The target was the ribosome maturation factor RimP from Spirochaetota.

Target sequence: MAEEKDFENSIETLLAKIGLSLLEFSVSRHRGSVAVKAVVYAPSGTGTEECAKAYRLILPQVQLVYGTQNPTIEVSSPGIDRIIKHPREWKAFLGKRVKILLAHSDDWISGTLKAWEEGRVTIEGIEGLEAIELASIQKARLDASGKGE

Starting minibinder sequence: MKEIKKAKEEVFVKFSDSFYREPKLIIEDDPDNFLVYFEYKGYTTVRQIKRSDSVEEILEEIKEFAGSKEFLELIEENEDDLKEFLKELKKKRR

This is the structural model for those sequences.
Amino acid sequence: MAEEKDFENSIETLLAKIGLSLLEFSVSRHRGSVAVKAVVYAPSGTGTEECAKAYRLILPQVQLVYGTQNPTIEVSSPGIDRIIKHPREWKAFLGKRVKILLAHSDDWISGTLKAWEEGRVTIEGIEGLEAIELASIQKARLDASGKGE
Amino acid sequence: MKEIKKAKEEVFVKFSDSFYREPKLIIEDDPDNFLVYFEYKGYTTVRQIKRSDSVEEILEEIKEFAGSKEFLELIEENEDDLKEFLKELKKKRR
Repeated sequence: MAEEKDFENSIETLLAKIGLSLLEFSVSRHRGSVAVKAVVYAPSGTGTEECAKAYRLILPQVQLVYGTQNPTIEVSSPGIDRIIKHPREWKAFLGKRVKILLAHSDDWISGTLKAWEEGRVTIEGIEGLEAIELASIQKARLDASGKGE
Repeated sequence: MKEIKKAKEEVFVKFSDSFYREPKLIIEDDPDNFLVYFEYKGYTTVRQIKRSDSVEEILEEIKEFAGSKEFLELIEENEDDLKEFLKELKKKRR
């Protein structure tokens, strides 16, 4: 727990230096094998080049920390309509359009993410700014424009 | 229409319609490893596979890590071409 959190923090710091946010990170061991999964994000785009850069930063750290030549490492980007899973992700998505489904509603609220605070987010929709408590959110996701054809 | 490119360790597949994002399978040659990329609908993943594994083992590992039905179908529909592509890649480095 503490060792993995310290390792995760070091990876996050390295990725930040090249403009990548770490959205998810896990290390697992199975029959002596080490497997690492990381989800990374850049506001300017997270494609194969960005994932490859993250992979190349993570690999030597895993080899060093876990003492293995042959870890399995998977690095992924979020999709264009990622479901926002963890509160820390909101900060990474500042300036992006989001959809939010409130616990008491069947309708999604859309807007641009303008602010993030502990326990609260602010979006700007058609009717202006709206502050939303994270606790009232049933589901949230990035608002991909699917109408460009 | 499906398109597989041999050059530069890339594999591209198109399903047919310009309105759909196409799944991509890209294989990049790296020291001691191949880096295998899957990309579809903005989702991208990369993972390494040992260059020393047999072609059959590499294909099985790619299938195991494909992560979606679309990527598995892509791989299975092009398995012979992927085998030949991998054989050529392995020859470059021995």

Nothing was measured in the lab; every structure and every effect described here came from computational prediction.

## Round 1: Y37F/Y43Q

Binder Y37, on strand 3, rested against target helix residues T48 and A52, while binder Y43, on strand 4, lay against target S76 and hydrogen-bonded to it. The modelled interface improved, and the double mutant became the incumbent. F37 kept the helix contacts, suggesting that the hydroxyl was dispensable. Q43 hydrogen-bonded to the target's S77 backbone and touched P78 and G79, although binder G42 and T45 each lost a bond to the target backbone. Neither mutation could be credited separately.

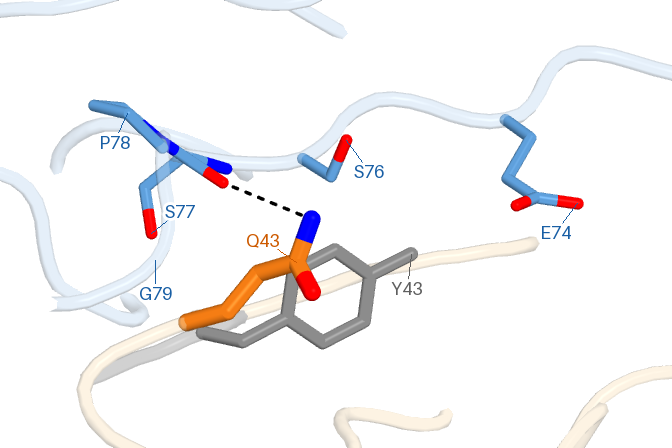
Y43Q near target E74 and S76 to G79, with the old side chain gray, the new one orange and target residues blue. Dashes in these pictures mark polar contacts in a single prediction; the text counts only contacts that most of the models share.

## Round 2: R47E

On strand 4, binder R47 touched target T72 and formed a salt bridge with E74. Reversing its charge was expected to reduce affinity, so arginine stayed. E47 placed a carboxylate beside that of target E74, probably turning attraction into repulsion.

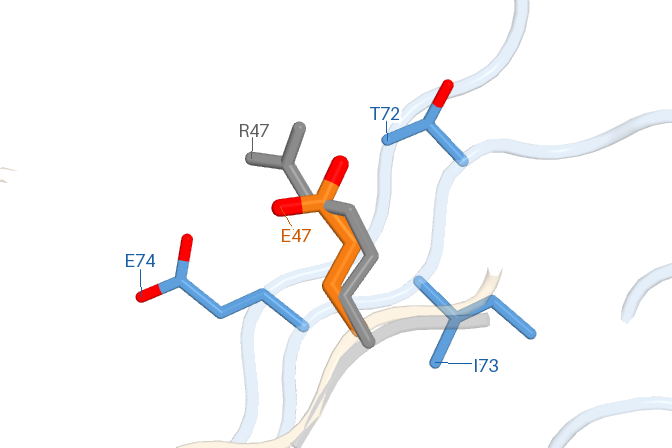
R47E beside target T72, I73 and E74.

## Round 3: L35Y/Q43E

Binder L35, on strand 3, sat against target Y55, and binder Q43 met the target's S77–G79 loop. The modelled interaction got weaker, and the pair was dropped. The complex could not be predicted with confidence, so no new contacts could be read and neither mutation could be singled out.

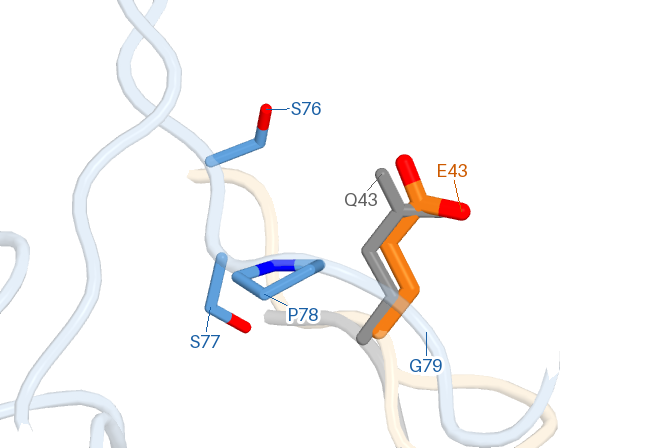
Q43E with target S76, S77, P78 and G79.

## Round 4: E28L/V46L

Binder E28, on strand 2, made a salt bridge with target R56. Binder V46, on strand 4, contacted target C51 and V75 and paired with the V75 backbone. Together the mutations were expected to enhance affinity, and both were carried forward. L28 only grazed R56, whereas L46 kept the backbone pairing and reached target C51, A52 and Y55. The longer side chain may have filled this nonpolar patch better, though it was not tested alone.

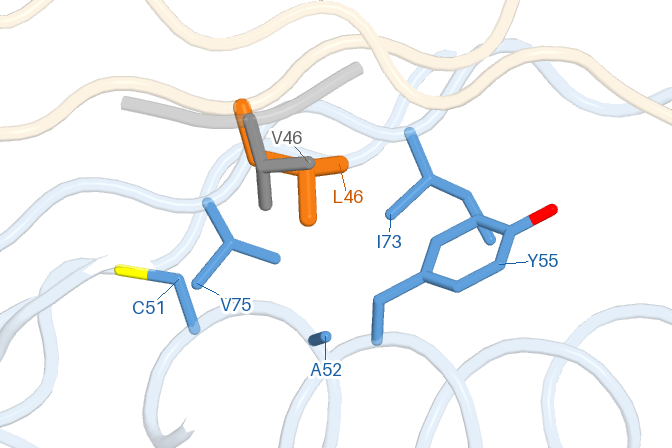
V46L among target C51, A52, Y55, I73 and V75.

## Round 5: G67K

Binder G67 lay in a loop and had no consistent contact with the target. With lysine there, the modelled interaction got stronger, giving a new incumbent. K67 came near target K37, a like charge, so the contacts in this model did not explain the gain.

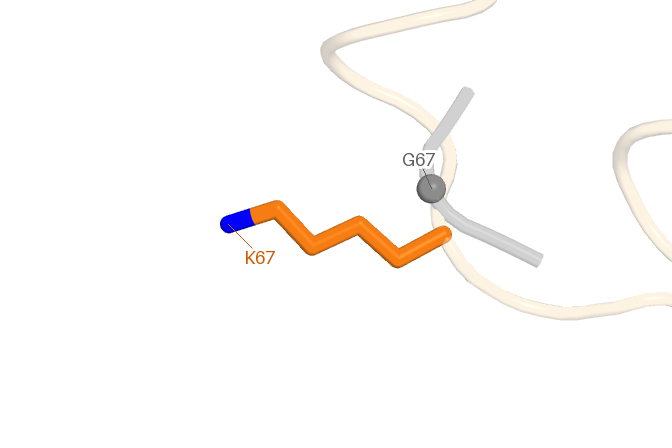
G67K, with no target residue near enough to be drawn.

## Round 6: L35K/R47Q

Binder L35 leaned on target Y55, while binder R47 now only brushed target T72, I73 and E74. The modelled interface deteriorated sharply, and the incumbent stood. K35 still met Y55 and Q47 skimmed I73. Binder L46 lost target A52, while binder K41 gained a backbone bond to target I80. Adding charge at a hydrophobic contact and removing it near E74 could both have been costly.

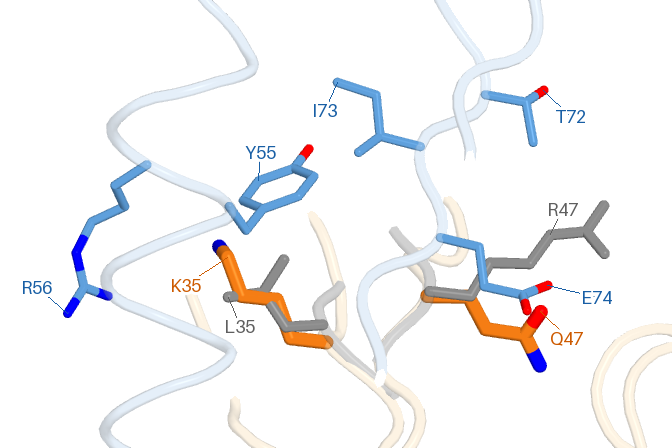
R47Q and L35K with target Y55, R56, T72, I73 and E74.

## Round 7: Q43L/L46T

Binder Q43 hydrogen-bonded to the target's S77 backbone and touched P78 and G79; binder L46 nestled against target C51, A52 and Y55. This pair was expected to reduce affinity greatly and was discarded. L43, unable to hydrogen-bond through its side chain, touched only G79. T46 stayed paired with target V75 and lay against it, but no longer reached the helix. Either loss might have accounted for the decline.

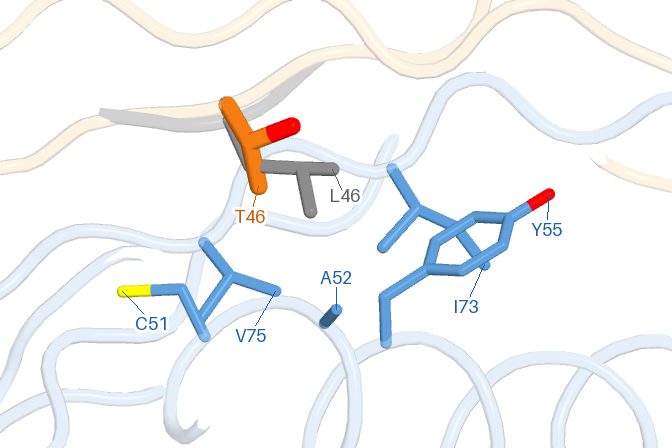
L46T among target C51, A52, Y55, I73 and V75.

## Round 8: D30L

Binder D30, on strand 2, formed a salt bridge with target R56. The modelled interaction weakened with leucine, so aspartate was retained. L30 found no lasting contact, apparently giving up the charge pair for nothing in return.

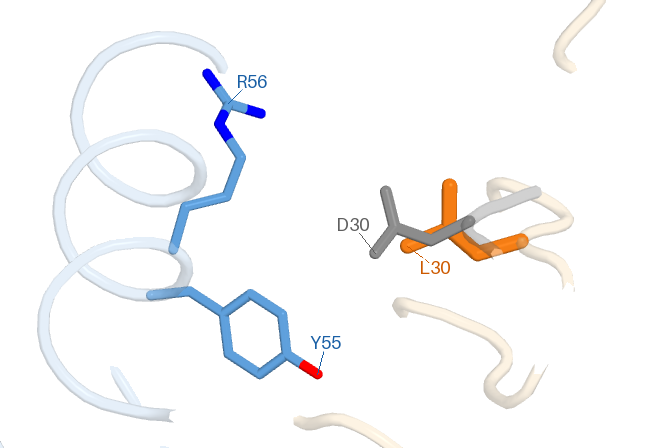
D30L near target Y55 and R56.

## Round 9: D30N/T45P

Binder D30 paired with target R56, and binder T45, on strand 4, touched target E74 and S76 and hydrogen-bonded to the latter. A large deterioration of the modelled interface ruled this variant out. Its placement on the target was too uncertain to interpret. Asparagine lacks the charge for a salt bridge and proline tends to disrupt strands, so both were plausible causes.

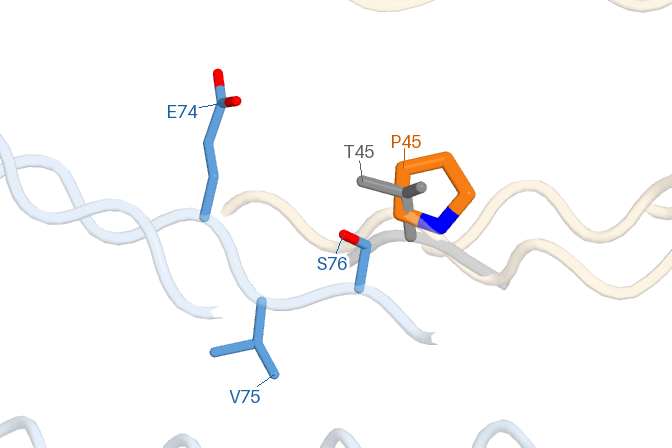
T45P beside target E74, V75 and S76.

## Round 10: F37Q

The ring of binder F37 covered target T48 and A52. Glutamine was expected to reduce affinity and was not adopted. Q37 still touched T48 and hydrogen-bonded to its backbone, but lost A52. Nonpolar coverage of this helix face seemed to be worth more than the new bond.

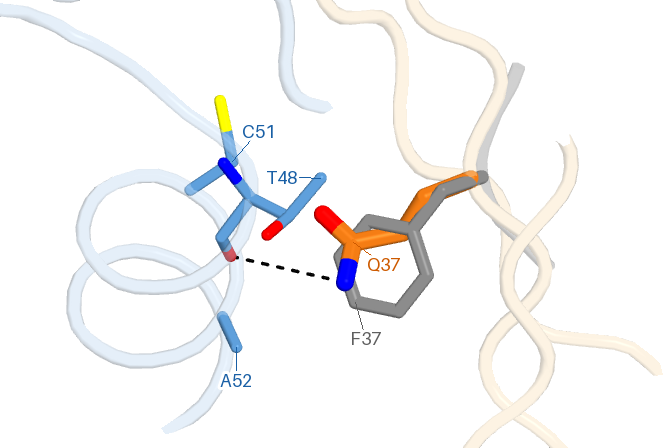
F37Q facing target T48, C51 and A52.

## Round 11: R47L

Binder R47 had only glancing contact with target T72, I73 and E74. The modelled interface deteriorated with leucine, leaving the incumbent in place. L47 just brushed I73, a change too small to explain the result. Since glutamate and glutamine had also appeared in poorer variants, positive charge near target E74 may have mattered even without a steady salt bridge.

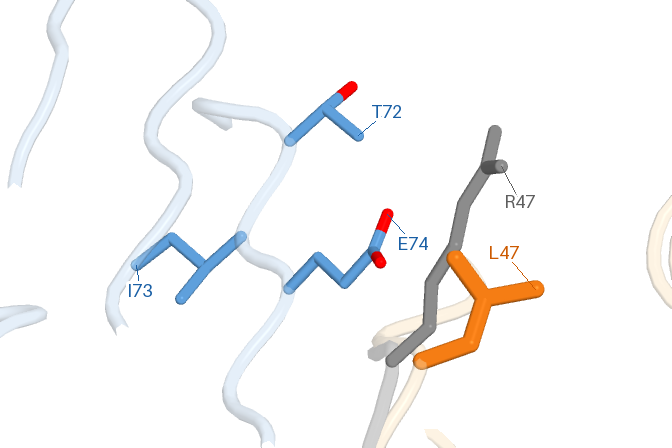
R47L beside target T72, I73 and E74.

## Round 12: Q48N

On strand 4, binder Q48 touched target Y55 and I73, hydrogen-bonded to the P71 backbone and paired with the I73 backbone. Shortening it was expected to enhance affinity, and this variant took over as the incumbent. N48 lay against target Y55 and T72, kept those bonds and added a side-chain bond to the I73 backbone. The shorter amide probably fitted the edge of the target strand better.

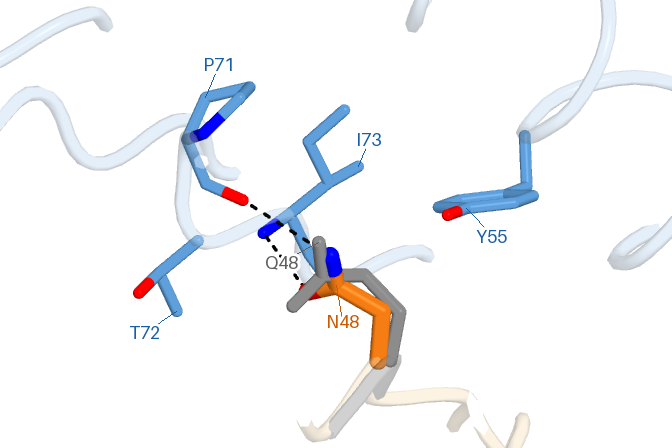
Q48N with target Y55, P71, T72 and I73.

## Round 13: L35K

Binder L35, still against target Y55, was this time changed to lysine alone. The modelled interaction got weaker, and leucine remained. K35 kept touching Y55 but brought positive charge close to target R56. Binder D30 lost its salt bridge to R56, and binder N33 its hydrogen bond to Y55. Lysine thus appeared to unsettle this region, and may have contributed to the decline in round 6.

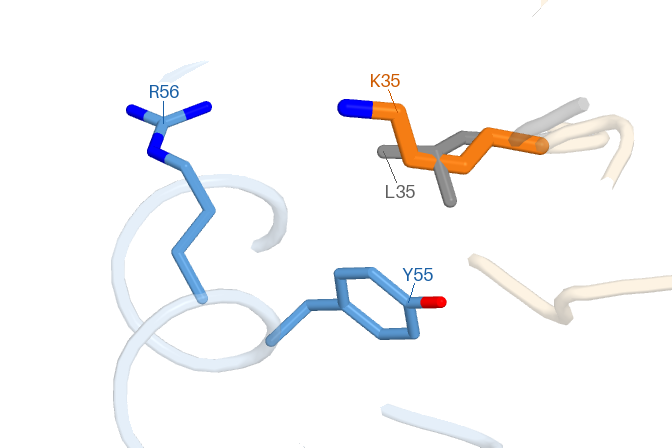
L35K near target Y55 and R56.

## Round 14: K41L

Binder K41, in the loop before strand 4, made only faint contact with target I80. Predicted affinity was essentially unchanged, and the incumbent was kept. L41 was just as marginal a neighbour of I80, suggesting that this side chain contributed little.

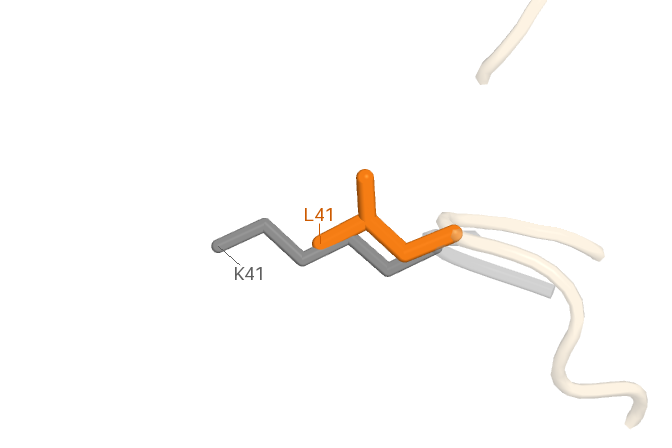
K41L, with no target residue close enough to be shown.

## Round 15: Q43S/T44Y

Binder Q43 hydrogen-bonded to the target's S77 backbone. Next to it on strand 4, binder T44 touched target G47 and C51 and made backbone bonds with S77. The modelled interface deteriorated, and neither mutation was kept. The bonds to S77 survived, but Y44 traded target C51 for T48. Binder F37 lost target A52, binder E39 lost its hydrogen bond to target T48, and binder T45 no longer packed against target S76. The bulky ring may have displaced its neighbours, although S43 could have shared the responsibility.

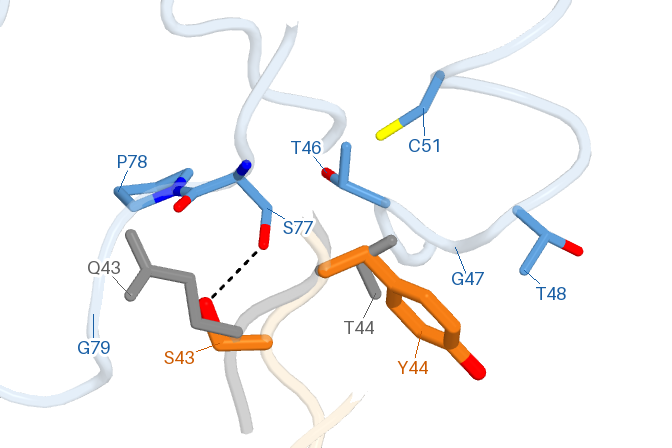
T44Y and Q43S with target T46, G47, T48, C51 and S77 to G79.

## What the predictions favored

The best design came from round 12 and carried E28L/Y37F/Y43Q/V46L/Q48N/G67K. Its complex was predicted with confidence, and its modelled interaction was far stronger than that of the starting design.

Final sequence: MKEIKKAKEEVFVKFSDSFYREPKLIILDDPDNFLVFFEYKGQTTLRNIKRSDSVEEILEEIKEFAKSKEFLELIEENEDDLKEFLKELKKKRR

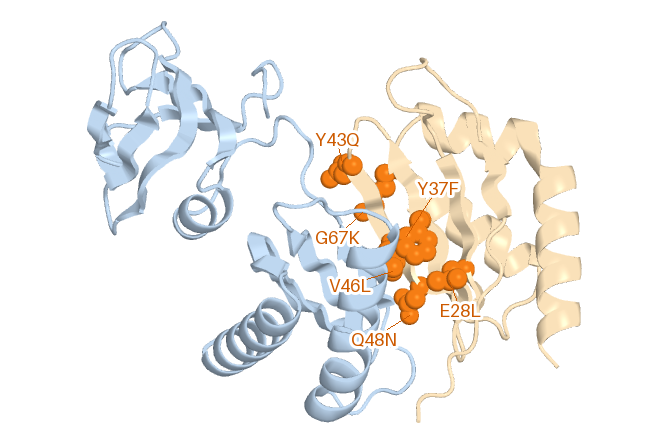
The final complex, with the target pale blue, the binder pale orange and side chains that differ from the start as orange spheres.

The predictions favored a binder strand paired with the target backbone, through binder T44, L46 and N48 opposite target S77, V75 and I73. Polar side chains suited this strand edge, especially the short amide of binder N48, with Q43 bonding to target S77 and T45 to target S76. The target helix favored nonpolar cover from binder F37 over T48 and A52, L35 against Y55, and L46 against C51, A52 and Y55. Binder N33 and E39 added hydrogen bonds to target Y55 and T48. Support for Q43 and L46 came only from paired mutations.

At the margins, the models favored complementary charge, with binder D30 opposite target R56 and binder R47 near target E74. Binder K67 also formed a salt bridge with E74 in the final model, a possible reason for its benefit. The predictions argued against lysine at binder position 35, glutamine at 37, and removing the charge at 30 or 47. Less certainly, because they were tried only in pairs, they discouraged a bulky ring at 44, proline at 45 and a small polar residue at 46.